Designing an antibody Fv against a Rhizobium DUF982 protein

The binder covers a patch of helices and loops on a DUF982 domain-containing protein from Rhizobium, where hydrophobic, small and charged side chains lie close together. All structures and binding outcomes described here are computed, and none has been measured in a laboratory.

Target: MFSTGDWTFGLEIWLPGIPNPIDIRGTDEASALLAEKWPVTFGSAFERALSTCAAVLDGTMPPDSAKRALIDAAEAVGIPWMDRVYHVPSRSDVAARSSSINYSH

Starting Fv: VH: QVQLVQSGAEVKKPGASVKVSCKAFGYTFTDNGMHWVRQAPGQGLEWVGWINIGSGNTNYAQKFQGRVTMTRDTSISTAYMELSRLRSDDTAVYYCARGDYSDNYADIWGQGTMVTVSS VL: DIQMTQSPSSVSASVGDRVTIACRASESVINLLNWYQQRPGKAPQLLIYAASKLGSGVPSRFSGSGSGTDFTLTINSLQPEDFATYYCQQGLSLPLTFGGGTKLEIK

The predicted pose of the binder on its target:
Amino acid sequence: MFSTGDWTFGLEIWLPGIPNPIDIRGTDEASALLAEKWPVTFGSAFERALSTCAAVLDGTMPPDSAKRALIDAAEAVGIPWMDRVYHVPSRSDVAARSSSINYSH
Amino acid sequence: QVQLVQSGAEVKKPGASVKVSCKAFGYTFTDNGMHWVRQAPGQGLEWVGWINIGSGNTNYAQKFQGRVTMTRDTSISTAYMELSRLRSDDTAVYYCARGDYSDNYADIWGQGTMVTVSS
Amino acid sequence: DIQMTQSPSSVSASVGDRVTIACRASESVINLLNWYQQRPGKAPQLLIYAASKLGSGVPSRFSGSGSGTDFTLTINSLQPEDFATYYCQQGLSLPLTFGGGTKLEIK
């Protein structure tokens, strides 16, 4: 059984029509965002994100699986996102440092 | 290489049912949803519904709710649309169309299946 | 449901002309507006997605613009194969809805 809570890094998402990014720290918030504010509430990527969030909350998948699925759903509709680091990496962890901006390709 | 191949034309009487098949080639069938869109002769495009090929989840336009069933058989990469209690205004070409990963547009279309409903 | 209105319903034009086609949504669809080309007797083909992005293999003489409720398809330097019917389609919400179509005819 997997943990149901923490993502390794948080996520910032820029929804259409909302000027400030939405900070998502874990699977509960991801599930709520998908259910309540997602601009497109259908499609394979959207449904996989919802089902992955449910599986993580049931403890049958690792928490970062929900983060990956939310990112995939964002990229499918061109929603910008960025990793958010809640802990400052040490200076020796430069290779582990997340990029500050990701573009869908 | 990527293509959708539909079953042949059908002629039906009012009250009957029709089942149209759509076989997918050249891509991972379960990665994309499938839209069904119809076009009556000389008319525009009308969305009938959509199926998530991976999960089997469906969504139908309200006017078809209760008369349409969309299914798939992933072992043969084939989607199906069945329309029951046919009436003359169901006469149309029926297309299957592969959704993108978001399924908000269709990038590959089948050749269409003419369904004629006449007494 | 989001209603899509296209104008004009038909256009007569010559090879080499520039044509614009308008599409209006009854409410904002953000940039989730797509365009299809349908040649007579053929299935539709994707031209433009996300308001302005060209579909695979689509010539650069096609371009799309707009956001929110008002969108335009532009065809520069018409070719003989461009005489077809064009449909816009919103991808924001189900049911997916199409414009009534614009038939582009040879003058």
């Amino acid at each position: 059984m997997f943990s149901t809570g923490d993502w390794t890094f948080g996520l910032e998402i820029w929804l259409p029509g909302i000027p400030n990014p939405i900070d998502i720290r874990g699977t509960d918030e991801a599930s709520a965002l998908l259910a309540e504010k997602w601009p497109v509430t259908f499609g394979s990527a959207f449904e996989r994100a919802l089902s992955t969030c449910a599986a993580v909350l049931d403890g049958t998948m690792p928490p970062d699986s929900a983060k990956r699925a939310l990112i995939d759903a964002a990229e499918a509709v061109g929603i910008p996102w960025m990793d958010r680091v809640y802990h400052v990496p040490s200076r020796s962890d430069v290779a582990a440092r997340s990029s500050s901006i990701n573009y869908s390709h | 290489q990527v293509q959708l191949v539909q079953s042949g034309a059908e002629v039906k009487k009012p009250g009957a049912s029709v089942k149209v098949s759509c076989k997918a080639f050249g891509y991972t069938f379960t990665d994309n949803g499938m839209h069904w869109v119809r076009q009556a002769p000389g008319q525009g495009l009308e969305w009938v519904g959509w199926i998530n090929i991976g999960s089997g989840n469906t969504n139908y336009a309200q006017k078809f709710q209760g008369r349409v069933t969309m299914t798939r058989d992933t072992s043969i990469s084939t989607a199906y649309m069945e329309l029951s209690r046919l009436r003359s205004d169901d006469t149309a070409v029926y297309y299957c169309a592969r959704g993108d990963y978001s399924d908000n547009y269709a990038d590959i279309w089948g050749q269409g299946t003419m369904v004629t409903v006449s007494s | 449901d989001i209603q899509m209105t296209q104008s004009p319903s038909s256009v007569s034009a010559s090879v080499g002309d520039r044509v614009t086609i308008a599409c209006r949504a009854s409410e904002s669809v953000i940039n989730l507006l797509n365009w299809y080309q349908q040649r007579p007797g053929k299935a539709p083909q994707l031209l433009i997605y996300a308001a302005s992005k060209l579909g695979s293999g689509v010539p650069s003489r096609f371009s799309g613009s707009g956001s929110g409720t008002d969108f335009t398809l532009t065809i520069n330097s018409l070719q003989p194969e461009d005489f077809a019917t064009y449909y816009c389609q919103q991808g924001l919400s189900l049911p997916l809805t199409f414009g009534g179509g614009t038939k582009l005819e040879i003058k």

Numbering runs sequentially along each chain, and binder residues are marked VH or VL. At the start, VH hydrogen-bonds to target Ser44, Ala45 and Glu47, while VL rests against target Pro16, Pro39 and Phe42. Each mutant is compared with the parent sequence, meaning the best design so far.

1. VH p.Tyr101Lys and p.Ala106Leu with VL p.Leu96Phe rank far lower. In the parent's CDR-H3, VH Tyr101 makes a backbone-to-backbone hydrogen bond with target Ala45, and VH Ala106 has no steady contact. VL Leu96, in CDR-L3, lies against target Phe42. The mutant cannot be placed reliably, so its contacts offer no explanation.

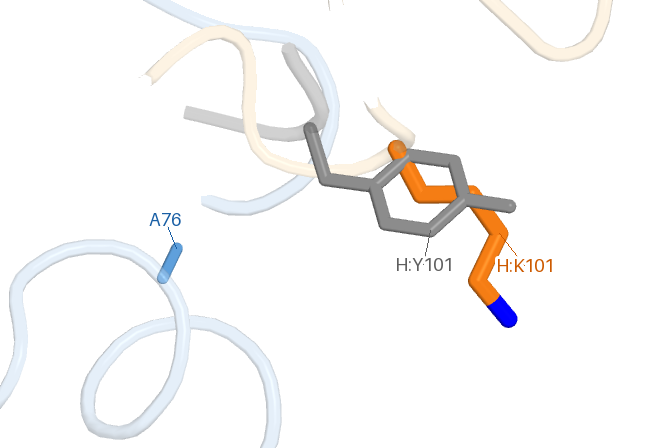
VH p.Tyr101Lys near target Ala76, with the old side chain gray, the new one orange and the target blue. Each close-up shows one of several predicted models, with close polar atoms joined by dashes; a bond that most other predictions lack is treated as absent in the text.

2. VH p.Tyr101Leu with VL p.Gly91Leu and p.Leu96Trp is predicted to be very damaging. VL Gly91 originally grazes target Val40 and Phe42. Both CDR-L3 changes add bulk near that loop, so crowding is plausible, though no dependable pose confirms it.

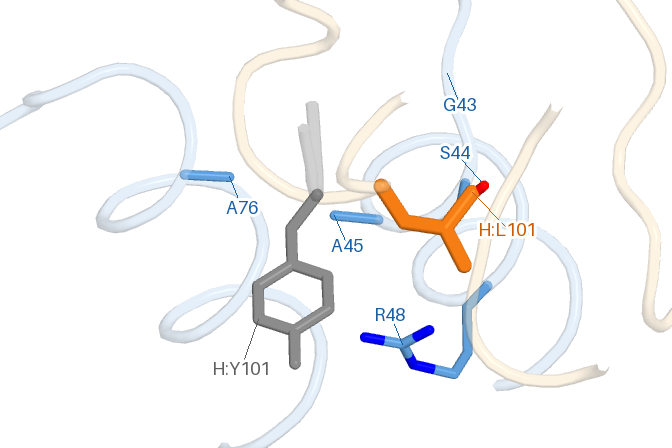
VH p.Tyr101Leu overlaid on the parent's pose, near target Ser44, Ala45 and Arg48.

3. VH p.Ser55Asn and p.Asn57Arg with VL p.Gly91Asp are expected to hurt badly. In the parent's CDR-H2, VH Ser55 brushes target Glu47 and VH Asn57 hydrogen-bonds to it. Arginine could in principle pair with glutamate, but no convincing complex emerges, and the three effects cannot be separated.

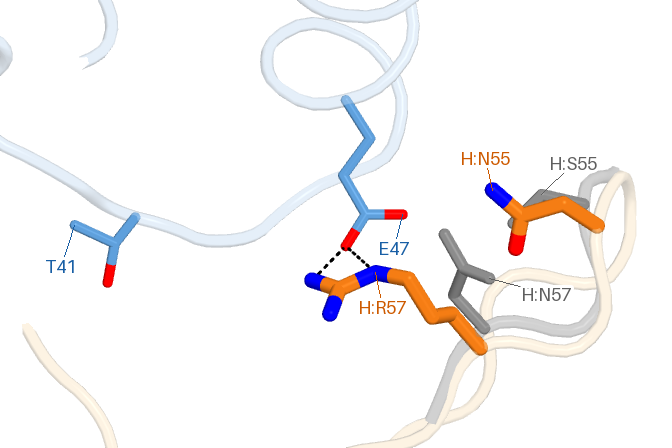
VH p.Asn57Arg and p.Ser55Asn with target Thr41 and Glu47.

4. A mutant carrying VH p.Tyr101Asn and p.Ser102Lys with VL p.Leu96Met is predicted to bind much more weakly. Its placement is uncertain. In the parent, VH Ser102 of CDR-H3 sits against target Ala76, where a long, charged lysine may fit poorly.

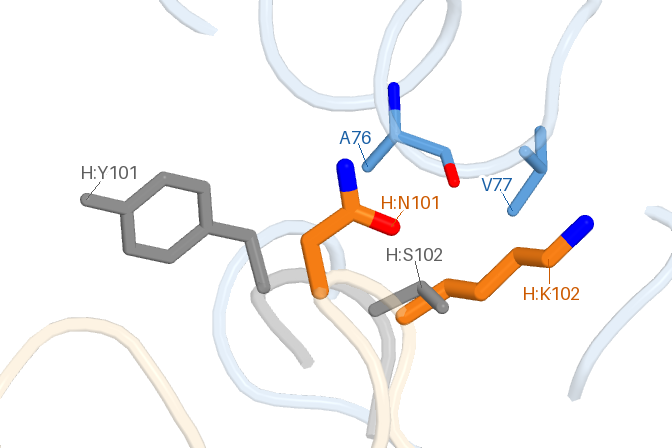
VH p.Ser102Lys and p.Tyr101Asn with target Ala76 and Val77.

5. Together, VH p.Ser102Val and VL p.Leu94Tyr rank far lower. The original residues pack against target Ala76 and Phe42, respectively. A branched valine or a larger aromatic ring could disturb that fit, but the mutant has no reliable pose to inspect.

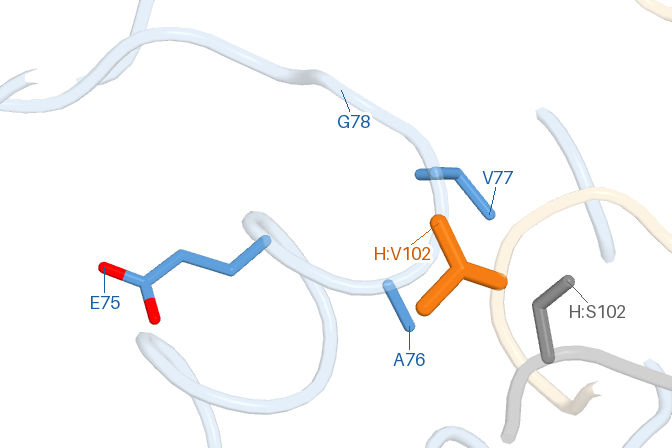
VH p.Ser102Val overlaid on the parent's pose, near target Ala76 and Val77.

6. With VH p.Ser55Tyr and p.Ser102Ala, the Fv is predicted to bind more tightly. Where serine only brushed target Glu47, VH Tyr55 spreads across target Glu47, Arg48 and Ser51 and hydrogen-bonds to Ser51. A broad ring with a polar tip suits such a stretch of helix. VH Ala102 keeps the packing against target Ala76, while VL Leu92 loses its contact with target Pro39. This mutant becomes the parent sequence.

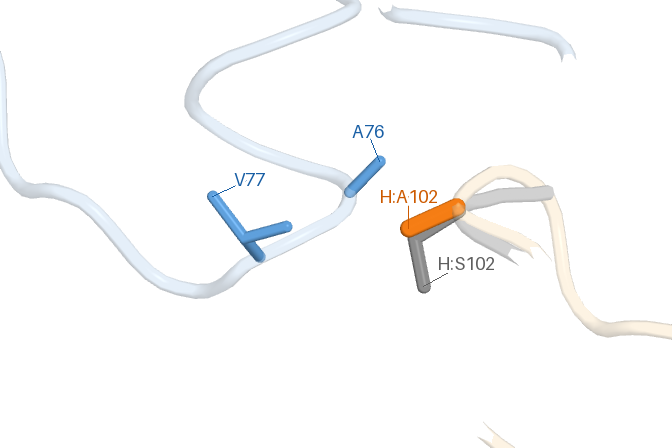
VH p.Ser102Ala with target Ala76 and Val77.

7. The reversion VH p.Ala102Ser is expected to hurt. Both residues lie against target Ala76, so the contacts do not explain the preference for alanine in this background.

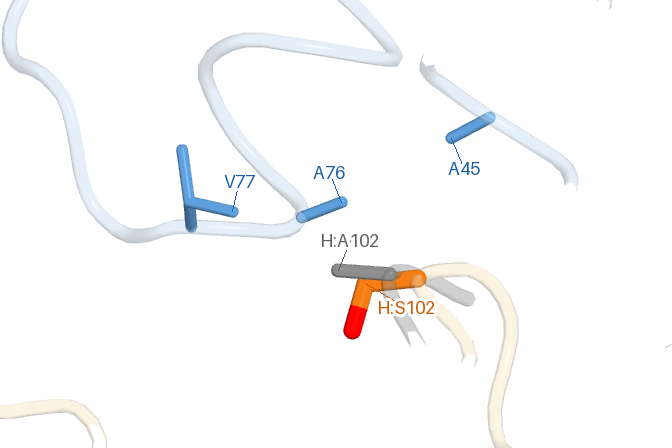
VH p.Ala102Ser with target Ala45, Ala76 and Val77.

8. VL p.Ser93Phe alone is predicted to be very damaging. This CDR-L3 serine only skims target Phe42, and its replacement leaves no trustworthy pose. Two phenylalanines can stack, but the loop may lack room for the added ring.

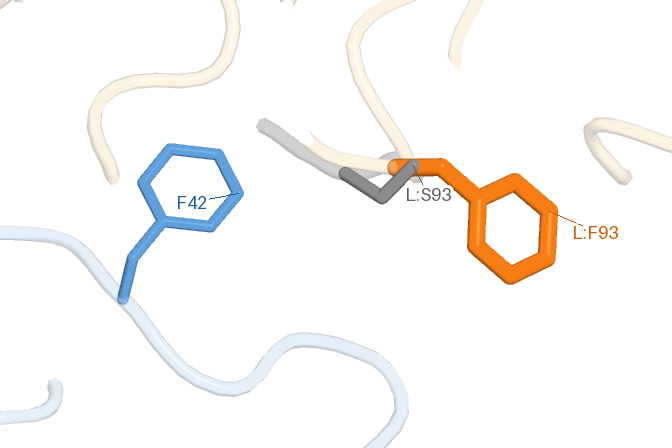
VL p.Ser93Phe overlaid on the parent's pose, beside target Phe42.

9. Combining VH p.Asn57Arg and p.Tyr101Gln with VL p.Leu94Tyr gives a mutant that ranks far lower. The parent residues contact target Glu47, Ala45 and Phe42, respectively, and the new arrangement is unresolved. The arginine and tyrosine recur from mutants 3 and 5, again mixed with other changes.

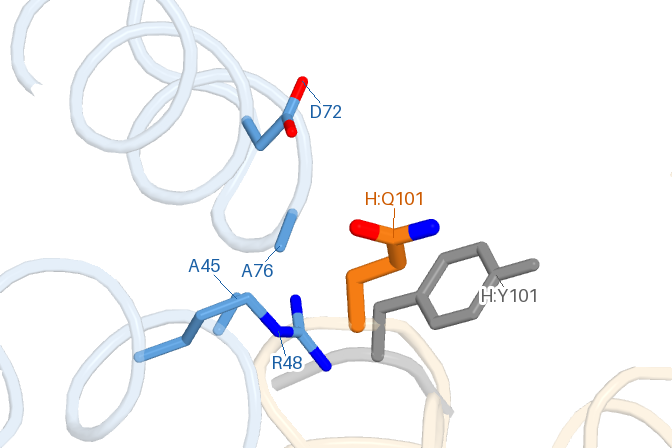
VH p.Tyr101Gln with target Ala45, Arg48, Asp72 and Ala76.

10. VH p.Asn52Asp with p.Asp103Phe is expected to hurt greatly. In the parent, VH Asn52 hydrogen-bonds to target Glu47, while VH Asp103 lies against target Gly43 and bonds to both the backbone and side chain of target Ser44. No clear pose results. The new aspartate may repel the glutamate, and phenylalanine's side chain cannot replace those hydrogen bonds.

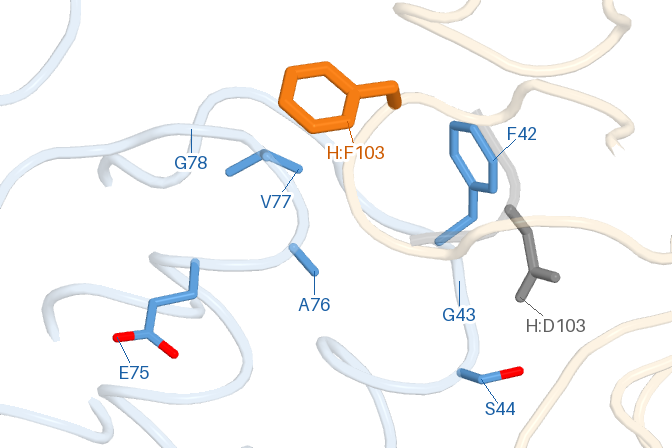
VH p.Asp103Phe overlaid on the parent's pose, near target Phe42, Gly43 and Ser44.

11. With VH p.Gly33Asn, the Fv is predicted to bind much more weakly. This CDR-H1 glycine hydrogen-bonds through its backbone to target Ser44. The mutant cannot be positioned with confidence, perhaps because a side chain obstructs that close approach.

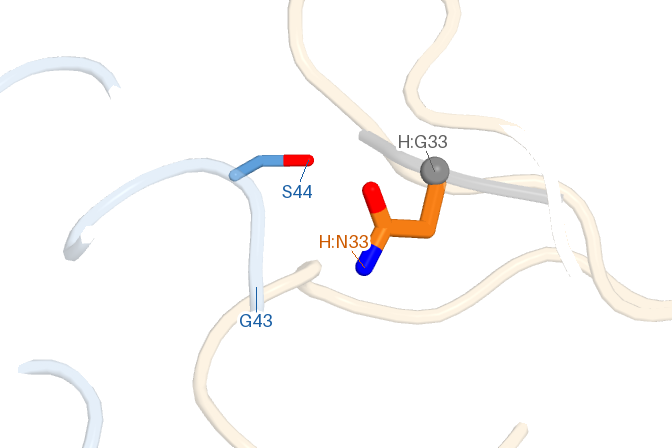
VH p.Gly33Asn overlaid on the parent's pose, beside target Gly43 and Ser44.

12. VH p.Trp50Thr with VL p.Leu94Arg is predicted to be highly damaging. In the parent, VH Trp50 covers target Gly43 and VL Leu94 meets target Phe42. Shrinking one and charging the other probably removes hydrophobic packing, although the new geometry is uncertain.

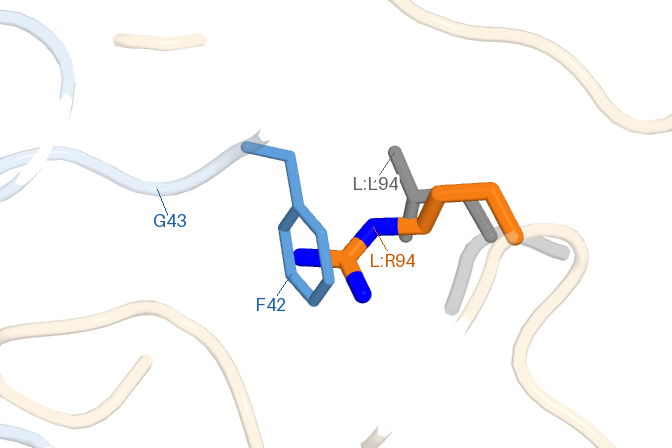
VL p.Leu94Arg overlaid on the parent's pose, beside target Phe42 and Gly43.

13. VH p.Asn32Tyr and p.Tyr55Ser with VL p.Asn31Thr rank far lower. In the parent, VH Asn32 grazes target Ser44 and VL Asn31 has no steady contact, whereas VH Tyr55 packs broadly on the helix. Losing that ring may contribute, but no credible pose shows the cause.

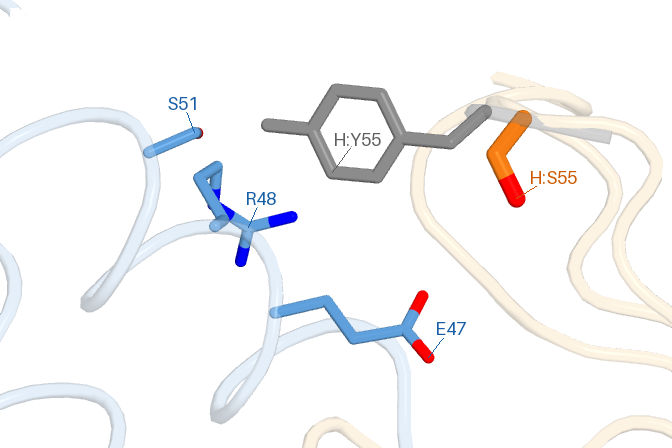
VH p.Tyr55Ser with target Glu47, Arg48 and Ser51.

14. VH p.Gly54Glu, p.Tyr101Lys and p.Ala102Ser are together predicted to be advantageous. VH Glu54 forms a salt bridge with target Arg48, where glycine had no steady contact. VH Lys101 keeps the backbone bond to target Ala45, and VH Ser102 still packs against target Ala76 while adding a hydrogen bond to its backbone. VH Trp50 regains packing against target Glu47, but hydrogen bonds from VH Asp31 to target Arg48 and from VH Tyr55 to target Ser51 disappear. The charge pair is a plausible contributor, though it is not tested alone. All three changes enter the parent sequence.

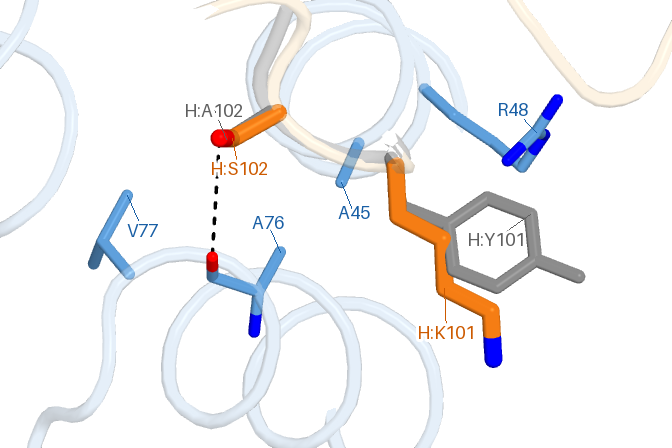
VH p.Ala102Ser and p.Tyr101Lys with target Ala45, Arg48, Ala76 and Val77.

15. With VH p.Tyr55Ser alone, the Fv is predicted to bind more weakly. Packing across target Glu47, Arg48 and Ser51 shrinks to a glancing touch on Glu47. VL Leu96 gains contact with target Phe42, apparently too little to make up for the ring.

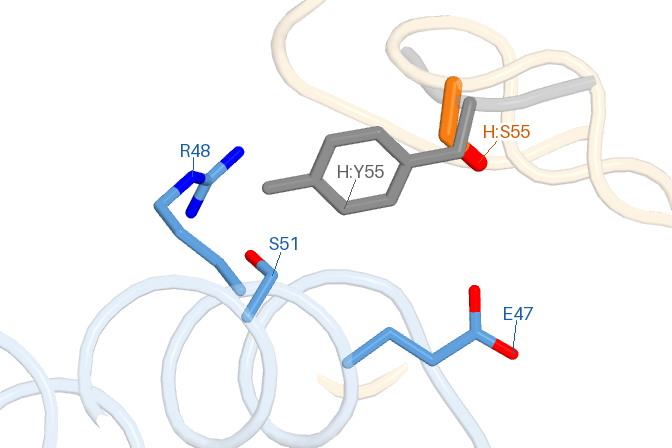
VH p.Tyr55Ser beside target Glu47, Arg48 and Ser51.

16. VH p.Ser102Met is expected to hurt severely. Methionine reaches target Val40, Ala45, Phe46 and Val77 as well as Ala76, but loses the hydrogen bond to the Ala76 backbone. Since alanine also lacks a hydroxyl and fares well here, excess size is the likelier problem. More contact need not mean a better fit.

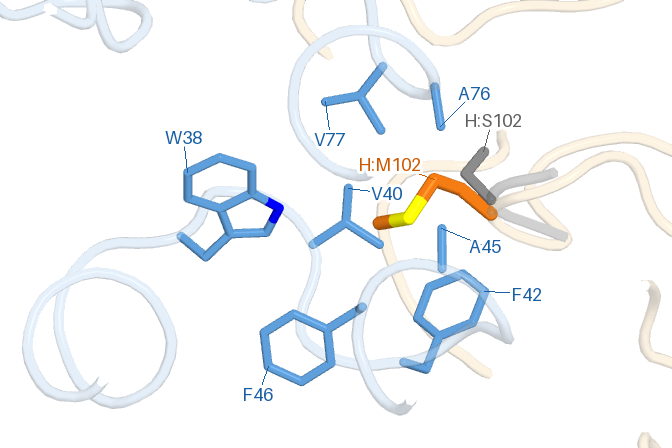
VH p.Ser102Met among target Val40, Ala45, Phe46, Ala76 and Val77.

17. VH p.Asn32Tyr, in CDR-H1, ranks lower. Either residue only grazes target Ser44. VH Asp31 gains a salt bridge with target Arg48 and VH Tyr55 a hydrogen bond to target Ser51, so the contacts leave the decline unexplained.

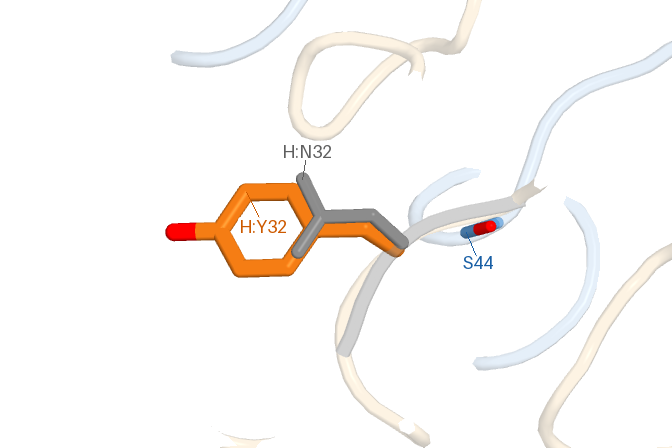
VH p.Asn32Tyr with target Ser44.

18. VH p.Asn104Thr, in CDR-H3, is expected to help. Asparagine lightly touches target Phe42, Ala76 and Val77, and threonine just as lightly touches target Val40, Phe42 and Val77. VH Tyr55 recovers its bond to target Ser51, while VH Trp50 loses its packing against target Glu47. Threonine's methyl group may suit these nonpolar neighbours, but such faint contacts are thin evidence. The change is kept.

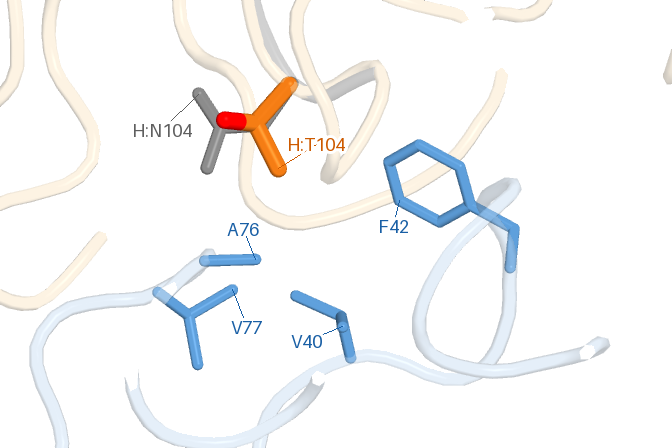
VH p.Asn104Thr with target Val40, Phe42, Ala76 and Val77.

Mutant 18 is the best design overall, ranking far higher than the start, with a confidently predicted interface. Its net changes are VH p.Gly54Glu, p.Ser55Tyr, p.Tyr101Lys and p.Asn104Thr.

Final Fv: VH: QVQLVQSGAEVKKPGASVKVSCKAFGYTFTDNGMHWVRQAPGQGLEWVGWINIEYGNTNYAQKFQGRVTMTRDTSISTAYMELSRLRSDDTAVYYCARGDKSDTYADIWGQGTMVTVSS VL: DIQMTQSPSSVSASVGDRVTIACRASESVINLLNWYQQRPGKAPQLLIYAASKLGSGVPSRFSGSGSGTDFTLTINSLQPEDFATYYCQQGLSLPLTFGGGTKLEIK

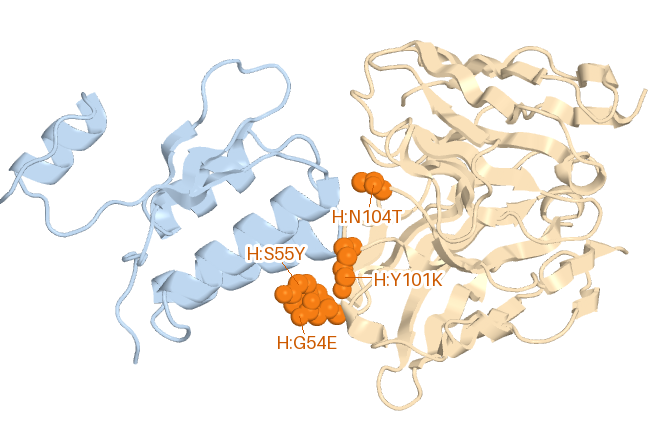
The final complex, with the target pale blue, the binder pale orange and side chains that differ from the start as orange spheres.

Against the helical face formed by target Glu47, Arg48 and Ser51, the predictions favor a broad, polar CDR-H2 surface. VH Tyr55 has the most direct support. It is accompanied by acidic VH Glu54 opposite target Arg48, and by the amides of VH Asn52 and Asn57 bonding to target Glu47.

Around target Gly43, Ser44 and Ala45, the favored design keeps the flat ring of VH Trp50, the tiny VH Gly33 and the hydrogen-bond acceptor VH Asp103, while VH position 101 bonds through its backbone. Near target Ala76 and Val77, the predictions favor a small alanine or serine at VH position 102 and threonine over asparagine at VH position 104. Aliphatic VL Ile30 and Leu94 cover target Pro16 and Phe42.

The predictions argue against added bulk at VH positions 32, 33 and 102 and at VL position 93. Every mutant that alters CDR-L3 ranks far lower, mostly in combination with other changes, so the evidence favors leaving that loop as it is.